# Side-chain changes in a nanobody against a phage head-tail adaptor

The target was a phage head-tail adaptor from Alphaproteobacteria: MARITANDLRDRVSFEKREEVDDGYGNTVGMWVAQFERDACILPSKGGETVIASRLQEVQPALIIVRFDAETTTITAEWRLIEVRSGTIYNISTSADMERRGRFITMLCEAGVAT

The starting nanobody, numbered sequentially along its chain, was: EVQLVESGGGVVQPGGSLRLSCAASGFTVSENFRYWYRQAAGIERELIASIVPGINTNYVKSVKGRFTISRDNSENTMYLQMNSLRAEDTGLYYCATIEIDPWERYINFHWGQGTLVTVSS

A model of the two together, with the target as the first chain:
Amino acid sequence: MARITANDLRDRVSFEKREEVDDGYGNTVGMWVAQFERDACILPSKGGETVIASRLQEVQPALIIVRFDAETTTITAEWRLIEVRSGTIYNISTSADMERRGRFITMLCEAGVAT
Amino acid sequence: EVQLVESGGGVVQPGGSLRLSCAASGFTVSENFRYWYRQAAGIERELIASIVPGINTNYVKSVKGRFTISRDNSENTMYLQMNSLRAEDTGLYYCATIEIDPWERYINFHWGQGTLVTVSS
């Protein structure tokens, strides 16, 4: 496994949480609300995956790694993130300190074309 | 080459239990990222459980408290214990894993062929 260092965090991502907000008429609507940005390492899929039922939609998995801190530990699978330069949206499937060293949060994410 | 083989699927009544197995092989299977996905007819494949050994397990709401992911330390085998099964749990169950490509900093995401679980009376 490649060892990640702070110098590998060369991308910028924005984390968003789905929140219910008041529309001013007594209704609530869901919207994505920006939480914070971080430098990140994005490890995309190498181009293909074996997919048994692929005619619906191809999954584009990636690992995304950010520094461990008080805010990044609050990320859950209900959040999403956006790569700032490209605008690519990633849904978050899992989030954990995989090294258990308090240095990085590693996320399994999926890039979607239409979401 | 990484290979994943799921087994343990079958037909079970509502409220019943099944235990799925995922056997992994390959010379680069050192990664600890293990996942269970499922796909019902006409529905997109969904992640249902994950395990990072020694750290944590995660579950989607629809299975939390009913399904347990685990790993055999000596066998490179992952399990999904499924209890209190419901009709909506019917589907094709896949295990998945990630291999990091150290040269180009990409991941290779691997799936098995799947094992069918049918919950019906």
């Amino acid at each position: 496994m490649a060892r990640i260092t702070a110098n590998d965090l060369r991308d910028r991502v924005s984390f968003e949480k789905r929140e219910e907000v008041d529309d001013g008429y007594g209704n609530t609507v869901g919207m994505w609300v920006a939480q914070f940005e971080r430098d990140a390492c994005i490890l995309p899929s190498k181009g293909g995956e074996t997919v048994i039922a692929s005619r619906l939609q191809e999954v584009q998995p990636a690992l995304i790694i950010v520094r461990f801190d008080a805010e990044t530990t609050t990320i859950t699978a209900e959040w999403r993130l956006i790569e700032v330069r490209s605008g690519t949206i990633y849904n978050i499937s899992t989030s954990a300190d995989m090294e258990r060293r308090g240095r990085f949060i590693t996320m399994l994410c999926e890039a979607g074309v239409a979401t | 080459e990484v290979q994943l083989v799921e087994s343990g699927g079958g037909v079970v009544q509502p409220g019943g239990s099944l235990r799925l197995s995922c056997a992994a092989s390959g010379f680069t299977v050192s990664e600890n990222f293990r996942y269970w996905y499922r796909q019902a007819a006409g529905i997109e494949r969904e992640l249902i459980a994950s395990i990072v050994p020694g750290i944590n397990t995660n579950y989607v709401k629809s299975v939390k408290g009913r399904f347990t992911i685990s790993r055999d330390n000596s066998e490179n085998t992952m399990y999904l214990q499924m209890n209190s099964l419901r009709a909506e749990d019917t589907g094709l169950y896949y295990c998945a894993t990630i291999e990091i490509d150290p040269w180009e900093r990409y991941i290779n995401f691997h799936w098995g062929q799947g094992t069918l679980v049918t919950v019906s009376s």

All structures and binding effects described here were computed, and none was measured.

## The CDR1 side of the interface

The first mutant combined p.Glu31Ser and p.Tyr35Asn, and was judged likely to bind much like the starting design, which remained the current lead. Binder Tyr35 had rested against target Leu108, which the smaller asparagine only grazed. Binder Ser31 brushed target Met98, whereas the glutamate had lacked a steady partner. The aromatic contact with Leu108 therefore seemed dispensable.

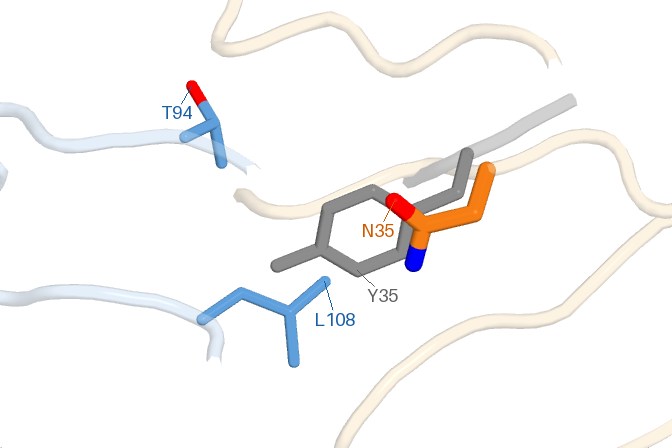
The p.Tyr35Asn change near target Thr94 and Leu108, with the old side chain gray, the new one orange and target residues blue. In every panel, a dashed line is a polar contact in that particular model; the description keeps to bonds found in a majority of the models.

## Side chains across the three loops

Predicted binding by the p.Asn108Ser mutant resembled that of the current lead. The CDR3 asparagine had only skimmed target Lys46, and serine made similarly light contact with Lys46 and Glu49. Exchanging small polar groups at such a loose contact probably altered little.

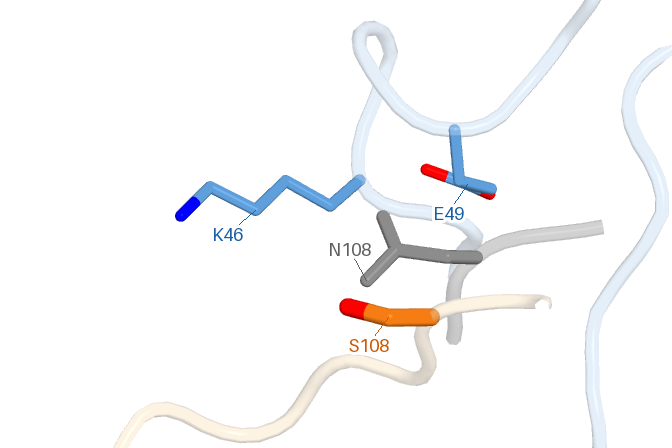
The p.Asn108Ser change beside target Lys46 and Glu49.

With p.Phe33Ile, modelled affinity stayed about where it was. The CDR1 ring had lain against target Met1, Leu63 and Met98, while isoleucine found no lasting partner. A hydrogen bond from binder Tyr37 to target Glu110 also disappeared. The contacts did not explain why these losses were tolerated.

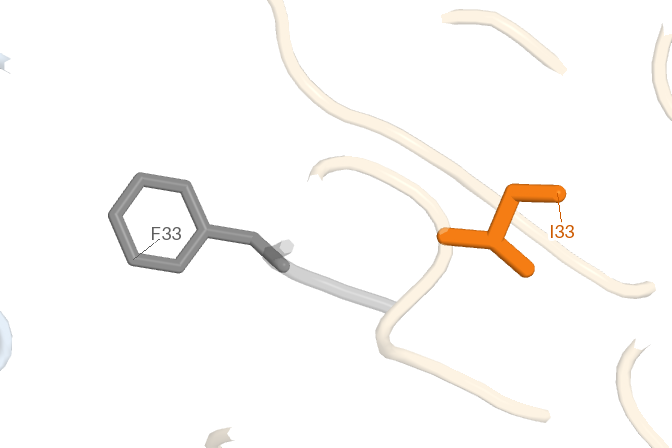
The p.Phe33Ile change, with the old binder laid onto the new pose.

For the modelled complex, p.Ile100Tyr was roughly affinity-neutral. This CDR3 position kept its contact with target Met1 and traded target Leu63 for Leu43, so one hydrophobic contact may have substituted for another. The bond from binder Tyr37 to target Glu110 was again lost.

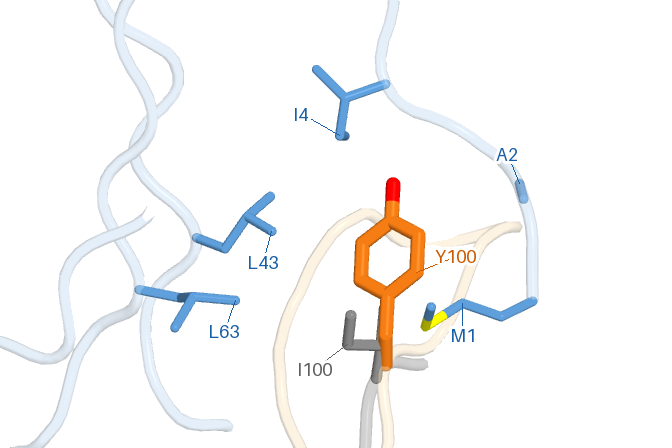
The p.Ile100Tyr change among target Met1, Leu43 and Leu63.

Following p.Ile55Glu, the complex was predicted to be about equally stable. The CDR2 isoleucine had leaned on target Met98 and Arg100. Glutamate might have paired with that arginine, but it made no steady contact, and the binder shifted its pose. None of the changes so far was carried forward.

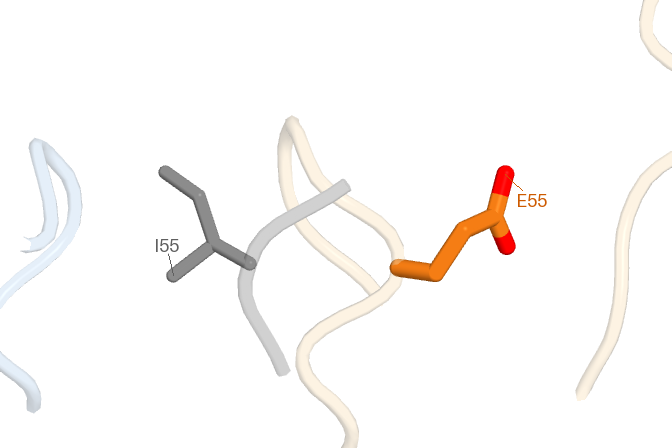
The p.Ile55Glu change, with the old binder superimposed on the new pose.

## CDR3 and the target's N-terminal region

Given p.Pro102Ile and p.Trp103Arg, the binder was expected to bind far better, and this mutant became the current lead. Neither original residue had held a steady contact. Binder Ile102 now nestled against target Ile4 and Asp8, and binder Arg105 gained a salt bridge to target Asp11, although the new Arg103 found no partner. Added hydrophobic contact and release of proline's backbone constraint were plausible reasons, but neither change was tested alone.

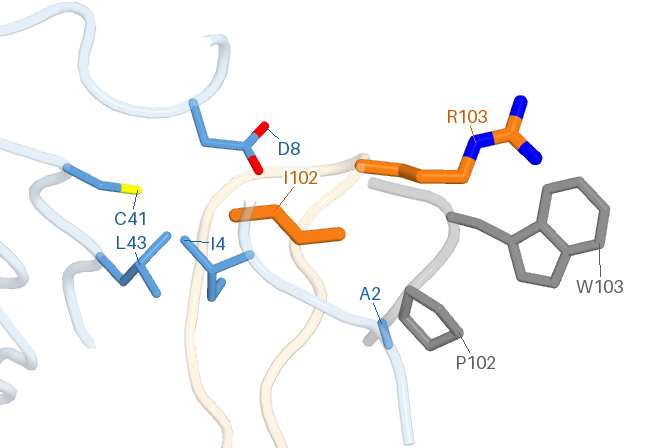
The p.Pro102Ile and p.Trp103Arg changes near target Ala2, Ile4 and Asp8, with the old binder overlaid.

Computed binding by the mutant with p.Arg105Val and p.Tyr106Gln trailed far behind that of the current lead. Binder Arg105 had hydrogen-bonded to the backbone of target Asp8, bridged to Asp11 and lain against Arg10 despite their like charges. Valine merely grazed target Leu43, and the pose shifted. Binder Gln106 preserved tyrosine's hydrogen bond and packing with target Lys46, making the lost arginine the likelier, though unproven, cause.

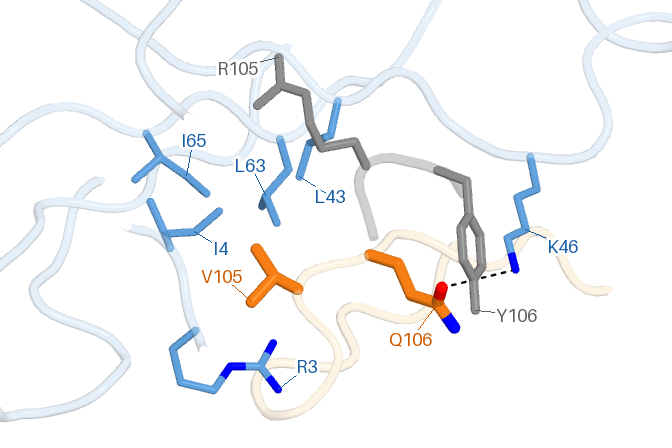
The p.Arg105Val and p.Tyr106Gln changes near target Leu43 and Lys46, with the old binder overlaid.

## CDR3 along the target's strands

With p.Tyr106Leu, predicted affinity was essentially unchanged. Leucine still lay against target Lys46 but could not reproduce tyrosine's hydrogen bond, and binder Ile98 gained contact with target Leu63. Nonpolar contact with the lysine appeared sufficient here.

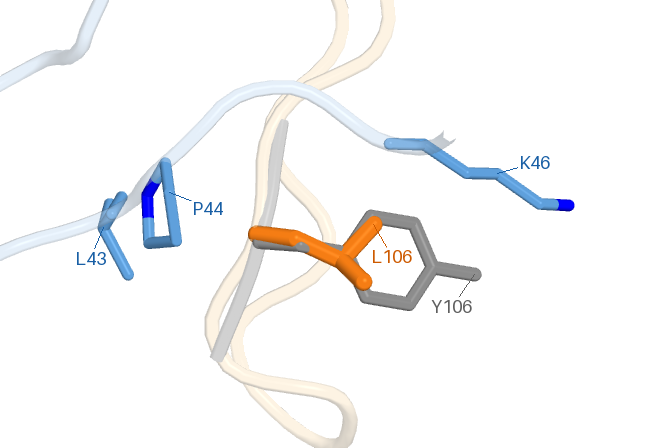
The p.Tyr106Leu change beside target Leu43, Pro44 and Lys46.

Together, p.Ile98Phe and p.Ile107Lys were strongly affinity-reducing in the model. Binder Ile107 had sat among target Leu43, Ser45, Ala62 and Leu63. Lysine kept the backbone hydrogen bonds to target Pro44 and Lys46 and bonded to Ser45, but lost Leu43. Binder Phe98 pressed against target Leu63 and Met98, where isoleucine had made only light contacts, while binder Arg105 lost its salt bridge. Either a charge in hydrophobic surroundings or crowding by the ring could have been responsible.

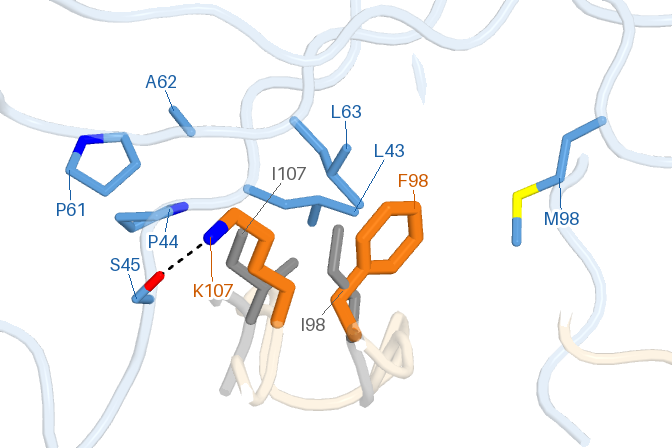
The p.Ile98Phe and p.Ile107Lys changes among target Leu43, Ser45, Leu63 and Met98.

## Around target Asp8

Following p.Ile102Lys and p.Arg105Tyr, the modelled complex was far less stable. Binder Lys102 gave up target Ile4 for contact with Ala2, a hydrogen bond to the Arg3 backbone and a salt bridge with Asp8. Binder Tyr105 bonded to target Asp8 and met Cys41 and Leu43, but lacked the bridge to Asp11. New polar contacts must repay the cost of shedding water, and these may not have done so.

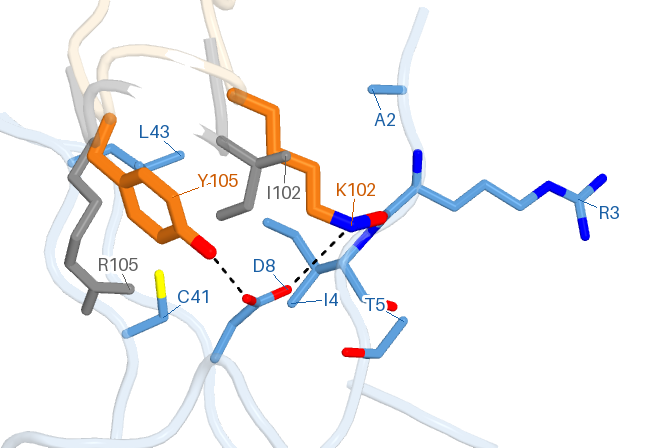
The p.Ile102Lys and p.Arg105Tyr changes near target Arg3, Ile4, Asp8 and Leu43.

Given p.Arg34Met and p.Arg105Tyr, the binder was expected to bind much as the current lead did. Binder Tyr105 hydrogen-bonded to target Asp8 and Arg10 and rested on Cys41 and Leu43. Binder position 34 lost target Met98, the pose shifted, and binder Phe33 gained packing. Tyrosine was thus tolerable in this setting, which cast suspicion on Lys102 in the preceding mutant, although compensation by Met34 remained possible.

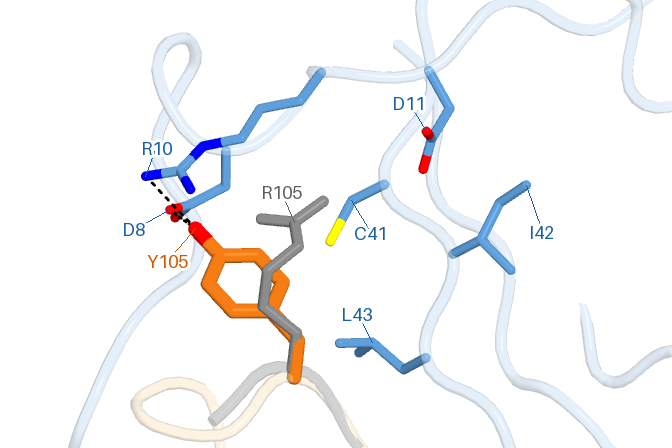
The p.Arg105Tyr change among target Asp8, Arg10, Asp11, Cys41 and Leu43.

Predicted binding by the p.Asp101Tyr mutant surpassed that of the current lead, so Tyr101 was carried forward with Ile102 and Arg103. Aspartate had made no steady contact, and tyrosine only brushed target Leu43. However, binder Arg103 now formed a salt bridge with target Asp8 and a hydrogen bond to the Arg3 backbone, and binder Phe33 regained target Met98. The benefit may have been indirect, with removal of a nearby negative charge freeing Arg103 to engage the target.

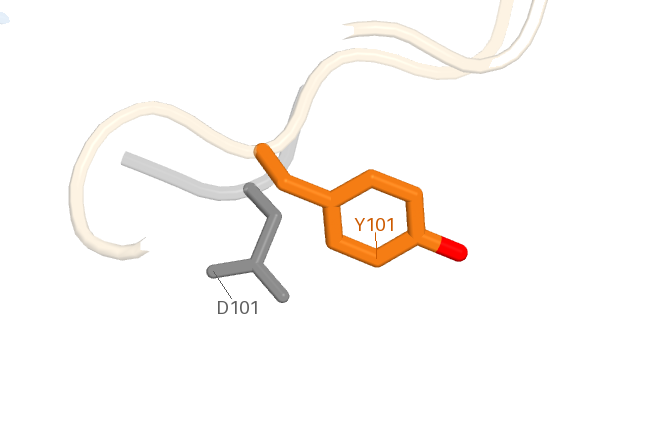
The p.Asp101Tyr change in the binder's CDR3.

## Beside target Met98 and Lys46

With p.Val52Ser, computed affinity held about level. In the current lead this CDR2 valine only skimmed target Met98, so little was surrendered when serine made no steady contact. Neighbouring binder Pro53 settled against that methionine instead.

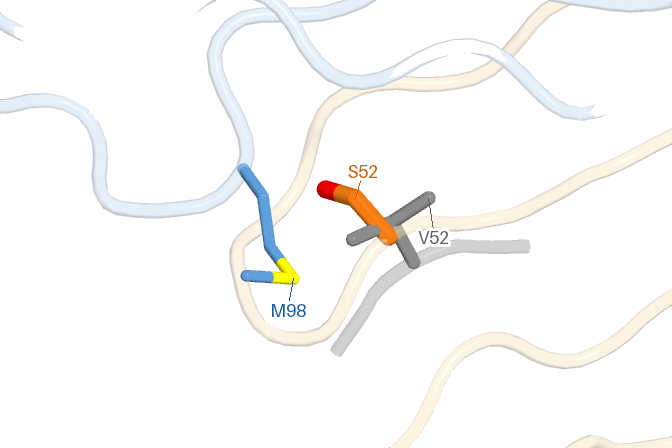
The p.Val52Ser change near target Met98.

The p.Tyr106His change was predicted to be roughly affinity-neutral. Histidine lay against target Lys46 as tyrosine had. Like the earlier leucine, it suggested that several kinds of side chain could supply this contact.

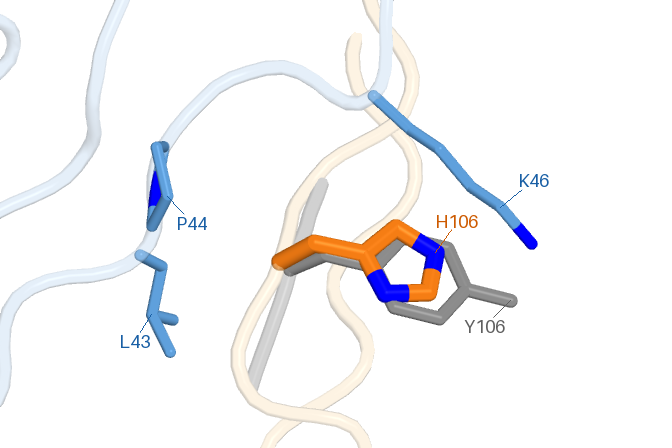
The p.Tyr106His change beside target Leu43, Pro44 and Lys46.

## The CDR3 arginines and their surroundings

Following p.Arg103His and p.Arg105Trp, the complex was predicted to be far less stable. Binder His103 only grazed target Ala2, having lost arginine's bonds to Arg3 and Asp8. Binder Trp105 covered target Asp8, Arg10, Cys41 and Leu43 without a hydrogen bond or salt bridge. Broad aromatic packing apparently could not replace the polar contacts of both arginines.

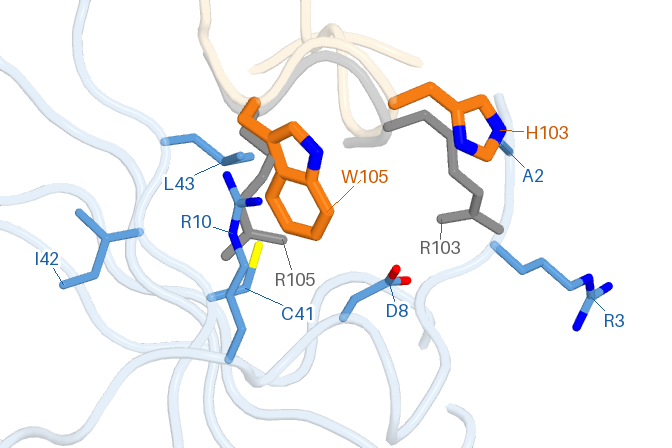
The p.Arg103His and p.Arg105Trp changes near target Ala2, Arg3, Asp8 and Arg10.

Given p.Arg105Gly and p.Ile107Leu, the binder was expected to bind worse. Binder Leu107 reproduced isoleucine's packing and backbone bonds. Glycine lost the contacts with target Asp8, Arg10 and Asp11 and only brushed Ile42, Leu43 and Pro44. The missing arginine, perhaps with a more flexible loop, was the simpler explanation, though the changes were not separated.

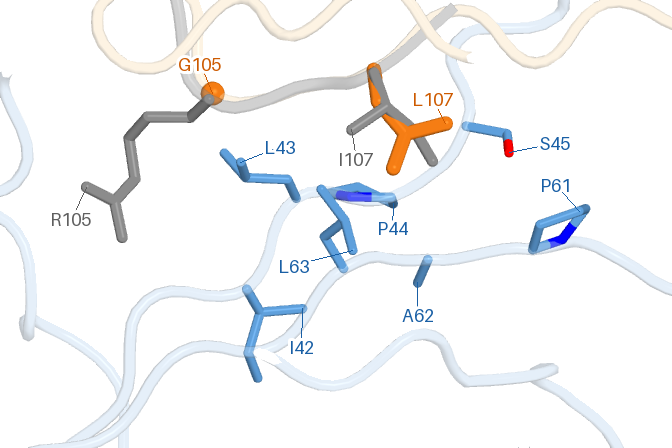
The p.Arg105Gly and p.Ile107Leu changes among target Leu43, Pro44, Ala62 and Leu63.

Modelled binding by the mutant with p.Ile98Thr and p.Arg105Lys trailed that of the current lead. Binder Thr98 lost isoleucine's contact with target Leu63. Binder Lys105 stayed near the like charge of target Arg10 but made neither of arginine's bonds to Asp8 and Asp11. Either loss could have mattered, and conserving the charge had not conserved the contacts.

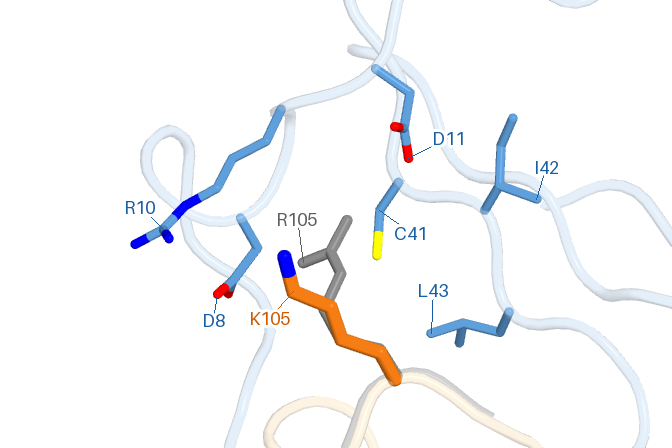
The p.Arg105Lys change near target Asp8, Arg10 and Asp11.

## CDR1 against target Met98

With p.Phe33Met, predicted affinity stayed about where it was. Methionine, also hydrophobic, took over the ring's contact with target Met98. Binder Arg103 lost its hydrogen bond to the target Arg3 backbone at no evident cost.

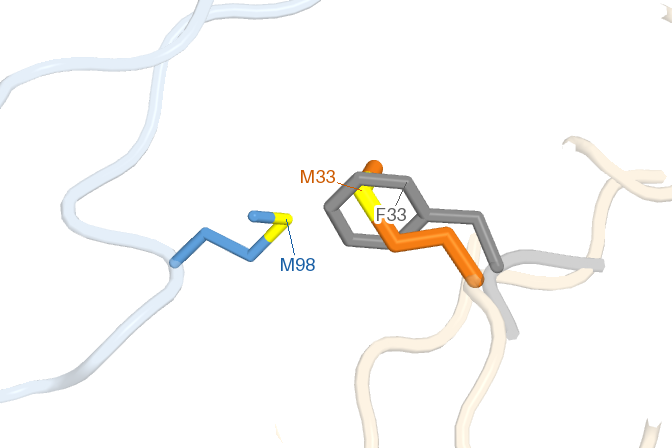
The p.Phe33Met change beside target Met98.

## The whole interface

The best design carried p.Asp101Tyr, p.Pro102Ile and p.Trp103Arg. It was predicted to bind far better than the start, with moderate confidence in its modelled interface.

Its sequence was: EVQLVESGGGVVQPGGSLRLSCAASGFTVSENFRYWYRQAAGIERELIASIVPGINTNYVKSVKGRFTISRDNSENTMYLQMNSLRAEDTGLYYCATIEIYIRERYINFHWGQGTLVTVSS

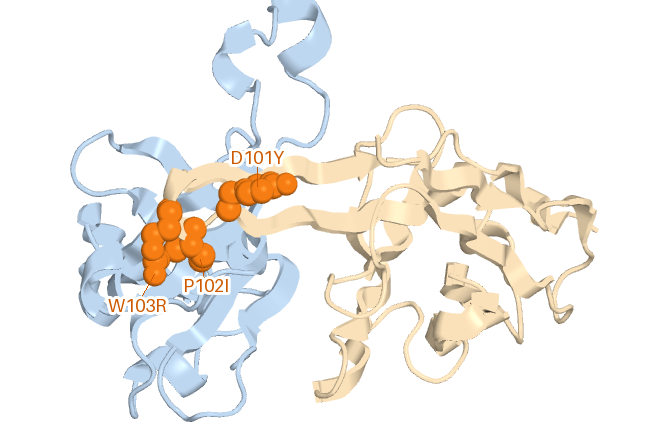
The final complex, with the target pale blue, the binder pale orange and side chains differing from the start as orange spheres.

The predictions favored an interface carried by CDR3. Toward the target's N-terminal region, they favored hydrophobic Ile102 against target Ile4, Arg103 paired with target Asp8, Arg105 paired with target Asp11, and tyrosine over aspartate at binder position 101. Along the strands, binder Ile107 combined backbone hydrogen bonds with aliphatic packing against target Leu43 and Leu63. Of these preferences, only Tyr101 was isolated by a single change.

Binder positions 33, 52, 55, 100, 106 and 108 each tolerated the single changes tried, without predicted gain. The combinations to avoid were those placing lysine at the hydrophobic positions 102 or 107, and most of those removing Arg105. Only tyrosine, which still hydrogen-bonded to target Asp8, replaced that arginine without a predicted loss, and only alongside p.Arg34Met.